# Designing an antibody Fv against a KdsC family phosphatase

The target is a KdsC family phosphatase from Sulfuricurvum sp.

Target sequence: MIQLLILDVDGCMSEGQIIYTTEGVELKNFNVKDGFAIKEWIKLGHQAAIITGRDSSIVGHRARELDIPHLFQGVKDKQAIAMQLCAELNIAPDEVAAIGDDLNDYRLLKWVGKAYTPADGSDYVKSFAHVLKRRGGDACVREMIEEIIRENGEEELFLSRWI

Starting Fv, numbered sequentially along each chain: VH: EVQLVESGGGLVQPGGSLRLSCAASGYIFSYYAMNWVRQAPGKGLEWVGWINTYNGKPTYAADFKRRFTFSLDTSKSTAYLQMNSLRAEDTAVYYCAKSFNVIYDDLPAMSVWGQGTLVTVSS VL: DIQLTQSPSSLSASVGDRVTITCSASQDFDSIFNWYQQKPGKAPKVLIYFDSFLASGVPSRFSGSGSGTDFTLTISSLQPEDFATYYCQQVNRDFSTFGQGTKVEIK

The two are predicted to dock like this:
Amino acid sequence: MIQLLILDVDGCMSEGQIIYTTEGVELKNFNVKDGFAIKEWIKLGHQAAIITGRDSSIVGHRARELDIPHLFQGVKDKQAIAMQLCAELNIAPDEVAAIGDDLNDYRLLKWVGKAYTPADGSDYVKSFAHVLKRRGGDACVREMIEEIIRENGEEELFLSRWI
Amino acid sequence: EVQLVESGGGLVQPGGSLRLSCAASGYIFSYYAMNWVRQAPGKGLEWVGWINTYNGKPTYAADFKRRFTFSLDTSKSTAYLQMNSLRAEDTAVYYCAKSFNVIYDDLPAMSVWGQGTLVTVSS
Amino acid sequence: DIQLTQSPSSLSASVGDRVTITCSASQDFDSIFNWYQQKPGKAPKVLIYFDSFLASGVPSRFSGSGSGTDFTLTISSLQPEDFATYYCQQVNRDFSTFGQGTKVEIK
């Protein structure tokens, strides 16, 4: 049973586009469908983390509004941080699902129990990860979460809050 | 195993200075904020502040801004608390504590604490 | 300045009792609330973080809930090892504050 989601931001929660104002202020475009699914995942009593190589206050704001309790930015070795987090939470690797889109996610994705990549993820990652139908920034994270909820046998409980 | 070991406590006269050390091990130092918390004898916990271990930016509780300074030696995975112009009311056990999260503007719960070092300010 | 007031400041209870400790902030700073347990002569340890997440190794009889300025720690069935002082903490972007503590004693 999956207990922890490890989320990548650029290319997964976002489309990976670079957007600046004329003042050079960076923008990121997140998907509300992912936000809904992440909050519902947490309401089921499960853990969530963001592990990203970039350092951005935008990501901090998004994590706070989605109630994501674990955020690691500026990370060079995502697997090392994931191992440390799992030890602190007493969660085994086979209880972890992760989504990533590129080679900097490769080692993490090989290490977790369930690895996911968006439809537009790297071919190197697609060779072993479950390839989602949706693209990065286009609700691929929600697609992943709904599949995990079904595989955990929690779909009826999840839907009972809404239908 | 995550460990935090405070040192440098002791007896000091009012108006004096003391530097505390917090040696960290068992985790990647730059990914977790370091807090300082004190507890006067028989009293509750008081937050002194925290330091971002990635960029070295400190945040102090208002009562300590002028007298206390945080610093780091990242090569030794060590945080420091420099205390100046000490007063009797600064007598306390001083703890360092590692956060759950990295270093952004938000949210450090203190996941692992050291055992503390006693500072006594007395004539 | 934010004041955190815990209620009660002390209590006596029997093994098996349901214990509720409240933590109230004097102002709403959009804070996250954490709870710590401290036994005499020991450093505190985290029980609940980010309002309601249970720290690893903490028994499920502990739970946290609340919103805005009012947060609650609940022990559903008090055990002998739960004698301790409990502290709430608020954290926001600018500062952190601890409550004054609640001492839990056995009858």
């Amino acid at each position: 049973m999956i207990q922890l989601l490890i989320l990548d931001v650029d290319g997964c929660m976002s489309e990976g586009q670079i957007i600046y104002t004329t003042e050079g202020v960076e923008l990121k475009n997140f998907n509300v469908k992912d936000g809904f699914a992440i909050k519902e995942w947490i309401k089921l009593g499960h853990q969530a983390a963001i592990i990203t190589g970039r350092d951005s206050s935008i990501v901090g704001h998004r994590a706070r509004e989605l109630d994501i309790p674990h955020l690691f930015q500026g990370v060079k070795d995502k697997q090392a941080i994931a191992m440390q987090l799992c030890a602190e939470l007493n969660i085994a690797p086979d209880e972890v699902a992760a989504i990533g889109d590129d080679l900097n996610d490769y080692r993490l994705l090989k290490w977790v129990g369930k690895a996911y990549t968006p439809a537009d993820g790297s071919d190197y990652v697609k060779s072993f990860a479950h390839v989602l139908k949706r693209r990065g920034g286009d609700a691929c994270v929600r697609e992943m979460i709904e599949e995990i909820i079904r595989e955990n046998g929690e779909e009826e409980l999840f839907l009972s809050r809404w239908i | 195993e995550v460990q935090l070991v405070e040192s440098g406590g002791g007896l000091v006269q009012p108006g004096g200075s003391l530097r505390l050390s917090c040696a960290a091990s068992g985790y990647i130092f730059s990914y977790y904020a370091m807090n300082w918390v004190r507890q006067a004898p028989g009293k509750g916990l008081e937050w002194v502040g925290w330091i971002n271990t990635y960029n070295g930016k400190p945040t102090y509780a208002a009562d300590f801004k002028r007298r206390f300074t945080f610093s780091l030696d990242t090569s030794k995975s060590t945080a420091y608390l420099q205390m100046n112009s000490l007063r009797a009311e600064d007598t306390a056990v001083y703890y360092c504590a590692k956060s759950f999260n990295v270093i952004y503007d938000d949210l450090p719960a203190m996941s692992v604490w050291g055992q503390g070092t006693l500072v006594t300010v007395s004539s | 300045d934010i004041q955190l007031t815990q209620s009660p400041s002390s209590l006596s209870a029997s093994v098996g009792d349901r214990v509720t400790i409240t933590c109230s902030a004097s102002q709403d700073f959009d804070s996250i609330f954490n709870w710590y347990q401290q036994k005499p002569g020991k450093a505190p340890k985290v029980l609940i973080y980010f309002d309601s997440f249970l720290a690893s190794g903490v028994p499920s009889r502990f739970s946290g809930s609340g919103s805005g300025t009012d947060f609650t720690l609940t022990i559903s069935s008090l055990q002998p090892e739960d004698f301790a002082t409990y502290y709430c903490q608020q954290v926001n972007r600018d500062f952190s504050t601890f409550g004054q503590g609640t001492k839990v004693e056995i009858k």

All structures and binding outcomes here are computed predictions, not measurements.

## Variant 1

The changes are VH Val102Leu, VH Asp106Asn and VL Arg93Gly. Val102 grazes target Leu71, and Asp106 forms a salt bridge with target Arg64, close to the like-charged Arg93.

Predicted binding is about the same as for the starting design, which remains the current lead. Leu102 still only grazes Leu71, Asn106 loses the salt bridge, and Gly93 makes no stable contact. Losing an attraction to Arg64 may offset removing a repulsion.

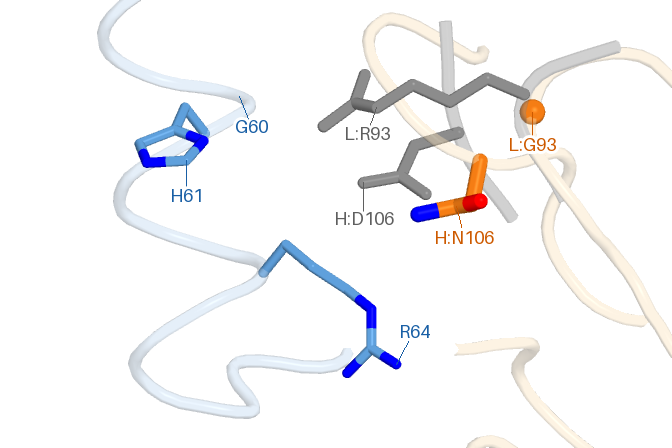
VH Asp106Asn and VL Arg93Gly near target Gly60, His61 and Arg64, with old side chains gray, new ones orange and target residues blue. These views use one predicted model apiece and draw its polar contacts as dashes; a bond that most other predictions lack is treated as absent in the text.

## Variant 2

This variant combines VH Tyr31Trp, VH Asn101Trp and VL Phe53Glu. Tyr31 lies against target Val75 and Ile81 and hydrogen-bonds to the Lys76 backbone. Asn101 bonds to the backbone of target Pro69, while Phe53 covers target Ile42, Gln47 and Pro69.

The variant is predicted to bind much more weakly, and no reliable pose emerges. Burying a carboxylate on a largely nonpolar patch could be costly, as could accommodating two bulky indoles.

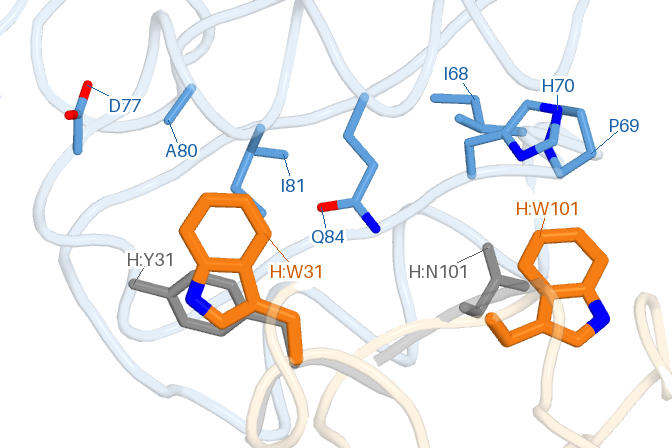
VH Tyr31Trp and Asn101Trp, superimposed on the earlier pose, near target Pro69, His70 and Ile81.

## Variant 3

VH Tyr31Glu is joined by VH Ser111Trp and VL Ile32Pro. Tyr31 contacts target Val75, Lys76 and Ile81, Ser111 hydrogen-bonds to target Glu88, and Ile32 rests against target Arg64.

Much weaker binding is predicted. Glu31 keeps only Ile81, and Pro32 leaves Arg64. Trp111 packs against Glu88 and Leu89 without the hydrogen bond, and VH Phe100 loses contact with Glu88. A new bond from VL Ser56 to the target Leu89 backbone apparently cannot repay these losses.

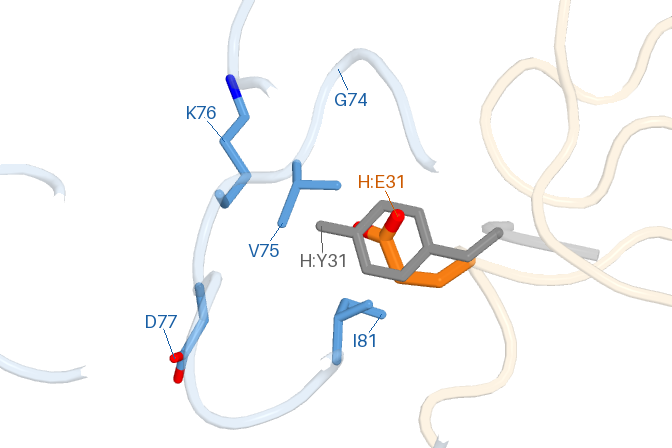
VH Tyr31Glu beside target Val75, Lys76, Asp77 and Ile81.

## Variant 4

Next come VH Gly26Arg, VH Lys98Thr and VL Phe50Ile. Gly26 brushes target Gln84, Lys98 forms a salt bridge with target Glu88, and Phe50 lies across the target loop of Asp67, Ile68 and Pro69.

This Fv is predicted to bind far more weakly and has no dependable pose. Threonine cannot replace lysine's charge, and branched isoleucine lacks a flat face to lay on the loop. Either could contribute.

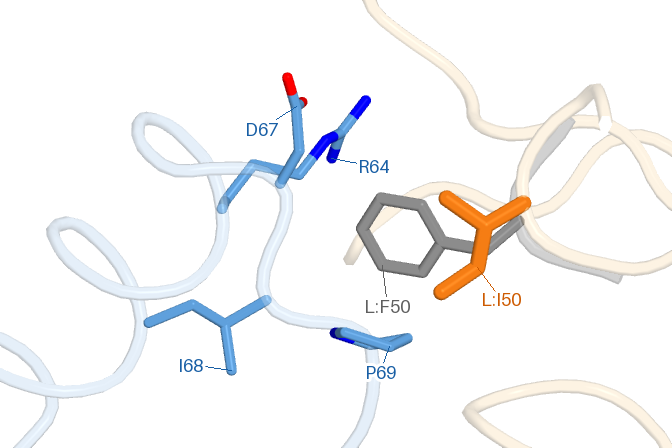
VL Phe50Ile, superimposed on the earlier pose, near target Asp67, Ile68 and Pro69.

## Variant 5

The changes are VH Leu107Ser, VL Asp30Glu and VL Ser56Leu. Leu107 has no stable target contact. Asp30 holds target Arg64 through a salt bridge and a backbone hydrogen bond, and Ser56 sits against target Leu89.

The result is predicted to bind more weakly. Ser107 stays clear of the target, Leu56 contacts Asn90 in place of Leu89, and Glu30 keeps only the backbone bond. Glutamate's extra methylene may misplace the carboxylate: conserving a charge need not conserve a salt bridge.

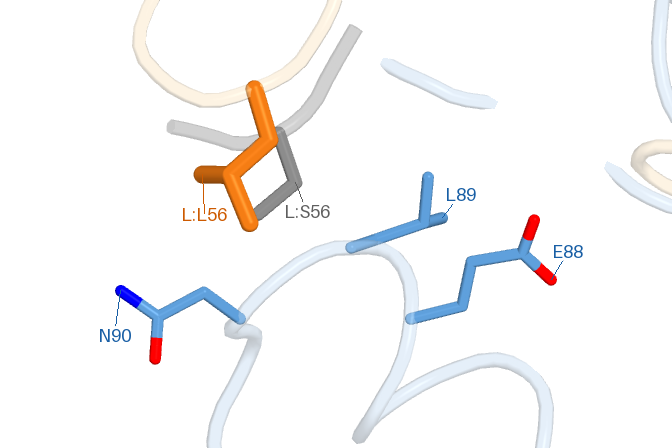
VL Ser56Leu beside target Glu88, Leu89 and Asn90.

## Variant 6

Here VH Leu107Gly accompanies VL Ile32Val and VL Phe53His. Leu107 is off the interface, Ile32 packs against target Arg64, and Phe53 spans target Ile42, Gln47 and Pro69.

Predicted binding weakens sharply. Gly107 makes no stable contact, Val32 hardly reaches Arg64, and His53 retains only Pro69. The smaller VL side chains probably leave nonpolar surface uncovered, and glycine may also loosen CDR-H3.

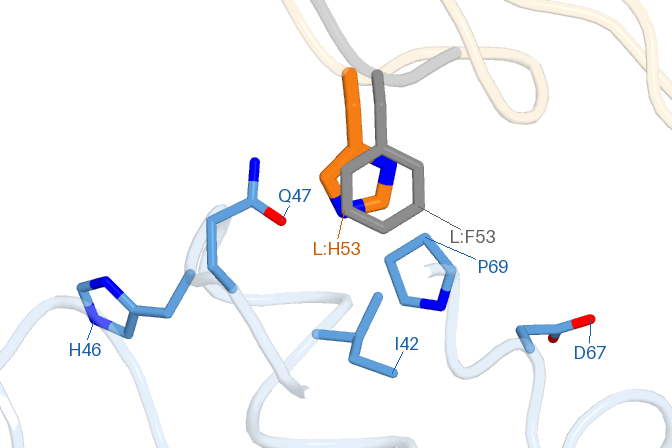
VL Phe53His near target Ile42, Gln47 and Pro69.

## Variant 7

This variant carries VH Tyr54His, VH Asn101Tyr and VL Phe50Arg. Tyr54 skims target Asp55, Asn101 bonds to the target Pro69 backbone, and Phe50 covers target Asp67 through Pro69.

It is predicted to bind much more weakly. His54 still skims Asp55, and Tyr101 keeps the backbone bond while packing against Pro69, His70 and Leu71. Arg50 bonds to the Arg64 and Ile68 backbones and contacts Asp67 and Pro69, but VL Asp30 loses its salt bridge to target Arg64. The added positive charge may disturb that pairing, outweighing the new contacts.

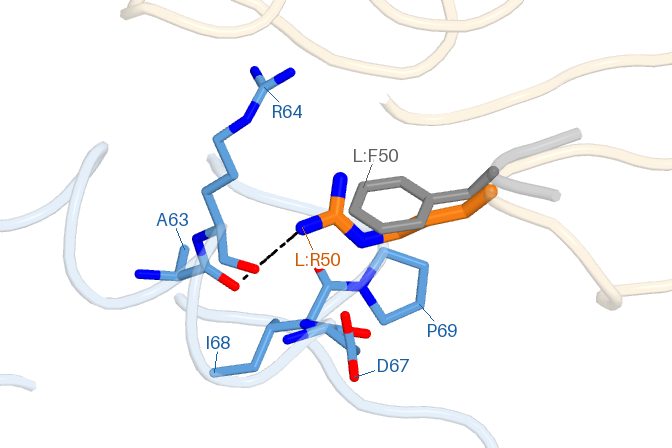
VL Phe50Arg near target Arg64, Asp67, Ile68 and Pro69.

## Variant 8

VH Tyr27Gln and VH Ile28Gln come with VL Tyr49Asn. Tyr27 lightly touches target Gln84, and Ile28 brushes target Ala80, Ile81 and Gln84. Tyr49, a framework residue, hydrogen-bonds to target Gln47 and His70 and packs against the histidine.

The prediction is for far weaker binding, with no trustworthy pose. Asparagine is probably too short to reproduce Tyr49's contacts, although the glutamines may also matter.

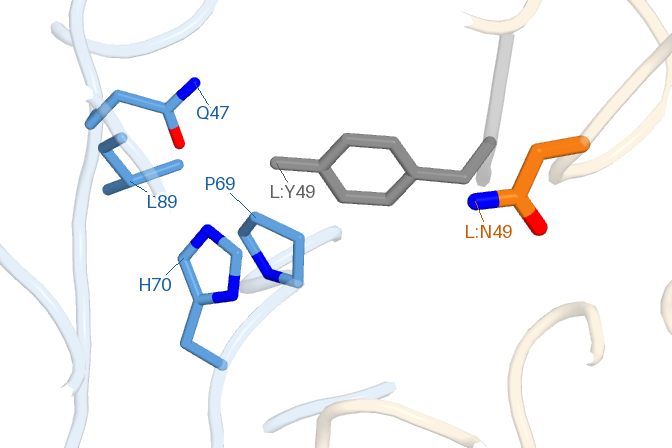
VL Tyr49Asn near target Gln47, Pro69 and His70.

## Variant 9

Three aromatic residues change: VH Tyr32Arg, VH Phe100Val and VL Tyr49Phe. Tyr32 rests on target Phe72, Phe100 on target His70 and Glu88, and Tyr49 bonds to target Gln47 and His70.

This combination is predicted to bind much more weakly, and its placement is uncertain. It removes two rings that cover the target's strand, along with Tyr49's hydroxyl, so both packing and hydrogen bonding probably suffer.

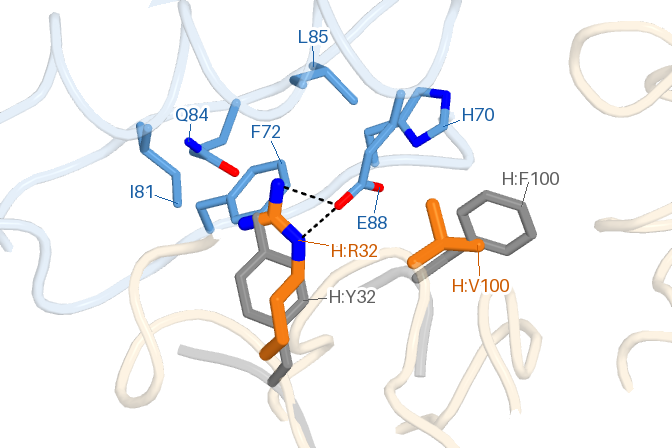
VH Tyr32Arg and Phe100Val near target His70, Phe72 and Glu88.

## Variant 10

The changes, all in VH, are Gly26Lys, Tyr104His and Ser111Pro. Gly26 and Tyr104 graze target Gln84 and Gln73 respectively, while Ser111 hydrogen-bonds to target Glu88.

The variant is predicted to bind more weakly. Lys26 remains peripheral, and His104 gains a hydrogen bond to Asp55 and packing against Asp55 and Gln73. Pro111, which cannot donate a hydrogen bond, loses Glu88 and may also distort the base of CDR-H3.

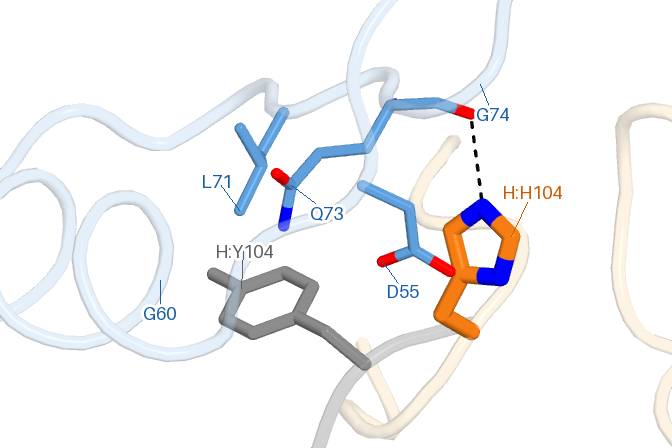
VH Tyr104His near target Asp55, Leu71 and Gln73.

## Variant 11

VH Ile28Leu and VH Asn101Pro are combined with VL Phe53His. Ile28 skims the target helix at Ala80, Ile81 and Gln84. Asn101 bonds to the target Pro69 backbone, and Phe53 covers target Ile42, Gln47 and Pro69.

Far weaker binding is expected, and no convincing pose is found. Proline removes a hydrogen-bond donor and constrains the loop, while His53 may again cover too little of its patch.

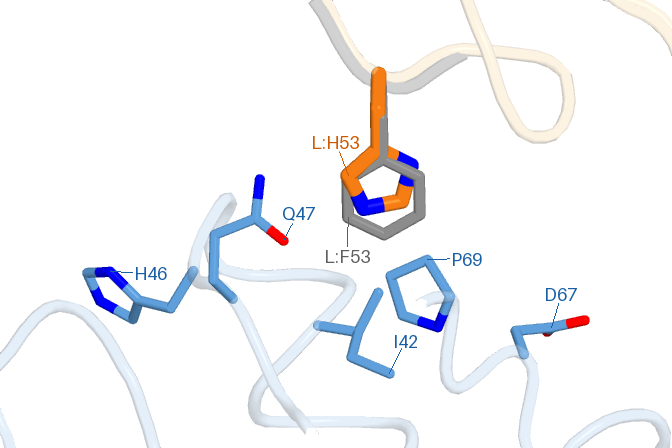
VL Phe53His beside target Ile42, His46, Gln47 and Pro69.

## Variant 12

This variant changes CDR-H1 through VH Ile28Gln, Tyr31Trp and Tyr32Val. Ile28 brushes the target helix around Gln84, Tyr31 contacts target Val75, Lys76 and Ile81, and Tyr32 packs against target Phe72.

It is predicted to bind more weakly. Gln28 packs against Gln84 and bonds to it through its backbone, and VH Tyr27 also gains packing there. However, Trp31 shifts to Ala80 and Ile81, and Val32 only grazes Phe72 and Gln84. The gains along the helix seem not to replace the original tyrosine contacts.

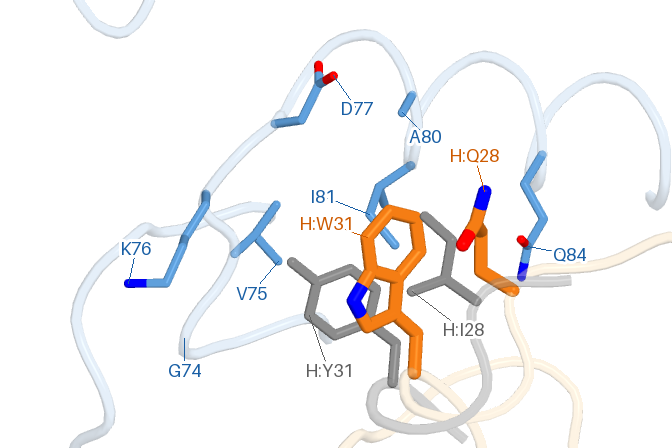
VH Tyr31Trp and Ile28Gln near target Val75, Ala80, Ile81 and Gln84.

## Variant 13

The changes are VH Gly26Arg, VL Tyr49His and VL Phe50Met. Gly26 lies at the edge of target Gln84, while Tyr49 and Phe50 together contact target Gln47 and Asp67 through His70.

This Fv is predicted to bind much more weakly and lacks a reliable pose. Histidine has less reach than tyrosine, and flexible methionine may fit the loop less well than a ring. A contribution from Arg26 cannot be excluded.

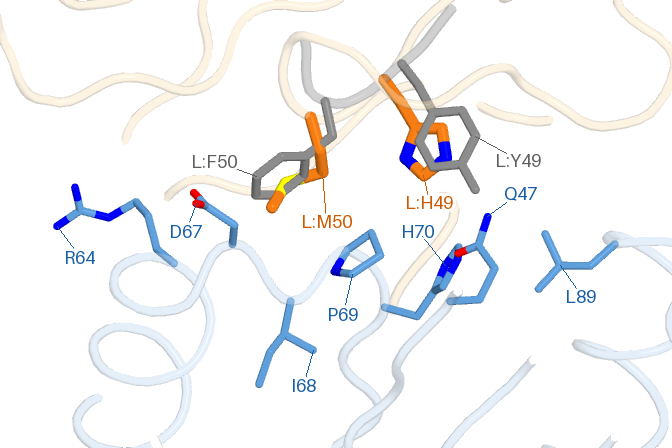
VL Phe50Met and Tyr49His near target Gln47, Asp67, Pro69 and His70.

## Variant 14

VH Tyr27Phe and VH Tyr54Gly accompany VL Phe50His. Tyr27 and Tyr54 lightly touch target Gln84 and Asp55 respectively, and Phe50 lies over target Asp67, Ile68 and Pro69.

The variant is predicted to bind more tightly and becomes the current lead, carrying all three changes forward. Phe27 packs against Gln84, Gly54 has no stable contact, and His50 keeps Asp67 and Pro69. VH Ile28 now packs against target Ala80, VH Tyr32 bonds to Gln84, and VL Tyr49 reaches Pro69, although VH Tyr31 loses its bond to Lys76.

CDR-H1 may sit better against the helix, and histidine offers a flat but polar ring beside Asp67. No single change can be given the credit.

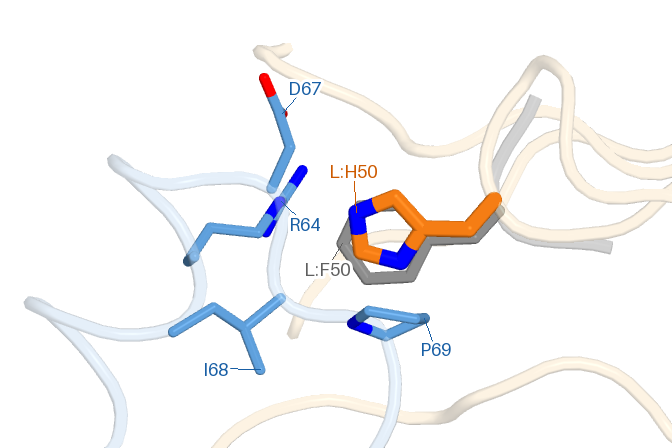
VL Phe50His near target Arg64, Asp67, Ile68 and Pro69.

## Variant 15

The new lead receives VH Val102Gly, Tyr104His and Asp105Glu. In that lead, Val102 grazes target Leu71, Tyr104 packs against target Asp55, and Asp105 brushes target Ser57 and His61.

Predicted binding is essentially unchanged, so the changes are not kept. Gly102 skims Leu71 and Phe72, His104 moves onto Leu71, and Glu105 has no stable contact. VH Tyr31 regains its bond to Lys76, while VH Asn101 loses one to the Leu71 backbone and VL Tyr49 leaves Pro69. These exchanges appear to balance.

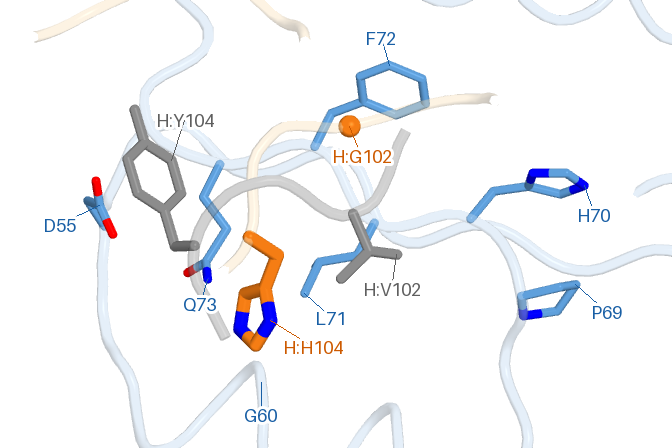
VH Tyr104His and Val102Gly near target Asp55, Leu71 and Phe72.

## Variant 16

The changes are VH Ile103Leu, VL Ser31Ala and VL Ser56Ala. Ile103 and Ser31 only brush target Leu71 and Arg64 respectively, while Ser56 rests against target Leu89.

This variant is predicted to bind more tightly and becomes the current lead with all three changes. Leu103 packs against Leu71, while the alanines keep the serines' contacts. VH Ile28 gains packing on target Gln84, VH Tyr104 reaches Gly60, and VH Asn101 bonds to the Pro69 backbone. Leucine's branching may fit Leu71 better, and alanine may suit nonpolar Leu89, but their effects are not separated.

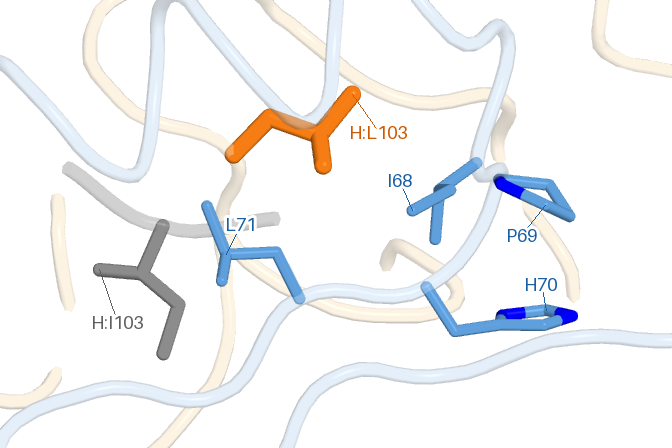
VH Ile103Leu near target Pro69, His70 and Leu71, with the earlier binder superimposed on the variant's pose.

## What this target wants from a binder

Variant 16 is the best design overall. It has a confidently modelled interface and is predicted to bind much more tightly than the starting Fv. It carries VH Tyr27Phe, Tyr54Gly and Ile103Leu, with VL Ser31Ala, Phe50His and Ser56Ala.

Final Fv: VH: EVQLVESGGGLVQPGGSLRLSCAASGFIFSYYAMNWVRQAPGKGLEWVGWINTGNGKPTYAADFKRRFTFSLDTSKSTAYLQMNSLRAEDTAVYYCAKSFNVLYDDLPAMSVWGQGTLVTVSS VL: DIQLTQSPSSLSASVGDRVTITCSASQDFDAIFNWYQQKPGKAPKVLIYHDSFLAAGVPSRFSGSGSGTDFTLTISSLQPEDFATYYCQQVNRDFSTFGQGTKVEIK

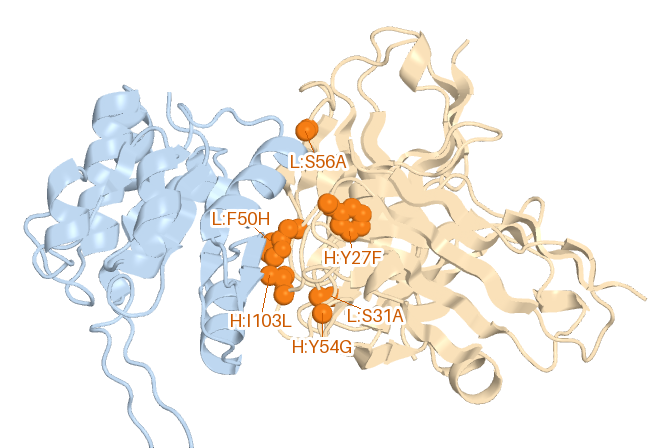
The final complex, with the target pale blue, the Fv pale orange and the changed side chains as orange spheres.

Because every variant combines changes, preferences at individual positions remain inferences. The predictions favor aromatic coverage of the target surface from Asp67 to Phe72. VH Tyr31 and Tyr32 cover Phe72, and VH Phe100 covers His70. VL His50 lies on Asp67 and Pro69, VL Phe53 spans Ile42, Gln47 and Pro69, and VL Tyr49 bonds to Gln47 and His70. Compact, polar VH Asn101 adds bonds to His70 and the Pro69 backbone.

On either side, the predictions favor complementary charge. Target Glu88 pairs with VH Lys98 and accepts a hydrogen bond from VH Ser111. Target Arg64 meets VL Asp30, VL Ile32 and VH Asp106, though the last was replaced without net predicted cost when VL Arg93 was also removed. At the edges, the favored side chains are nonpolar: VH Phe27 and Ile28 on the Gln84 helix, VH Leu103 on Leu71, and small VL Ala56 on Leu89.

The predictions argue against replacing VH Tyr31, Tyr32 or Phe100, or VL Tyr49 or Phe53. They also disfavor a nonaromatic residue at VL 50, a bulky residue or proline at VH 101 or 111, and changes that break the salt bridge from VL Asp30 to target Arg64.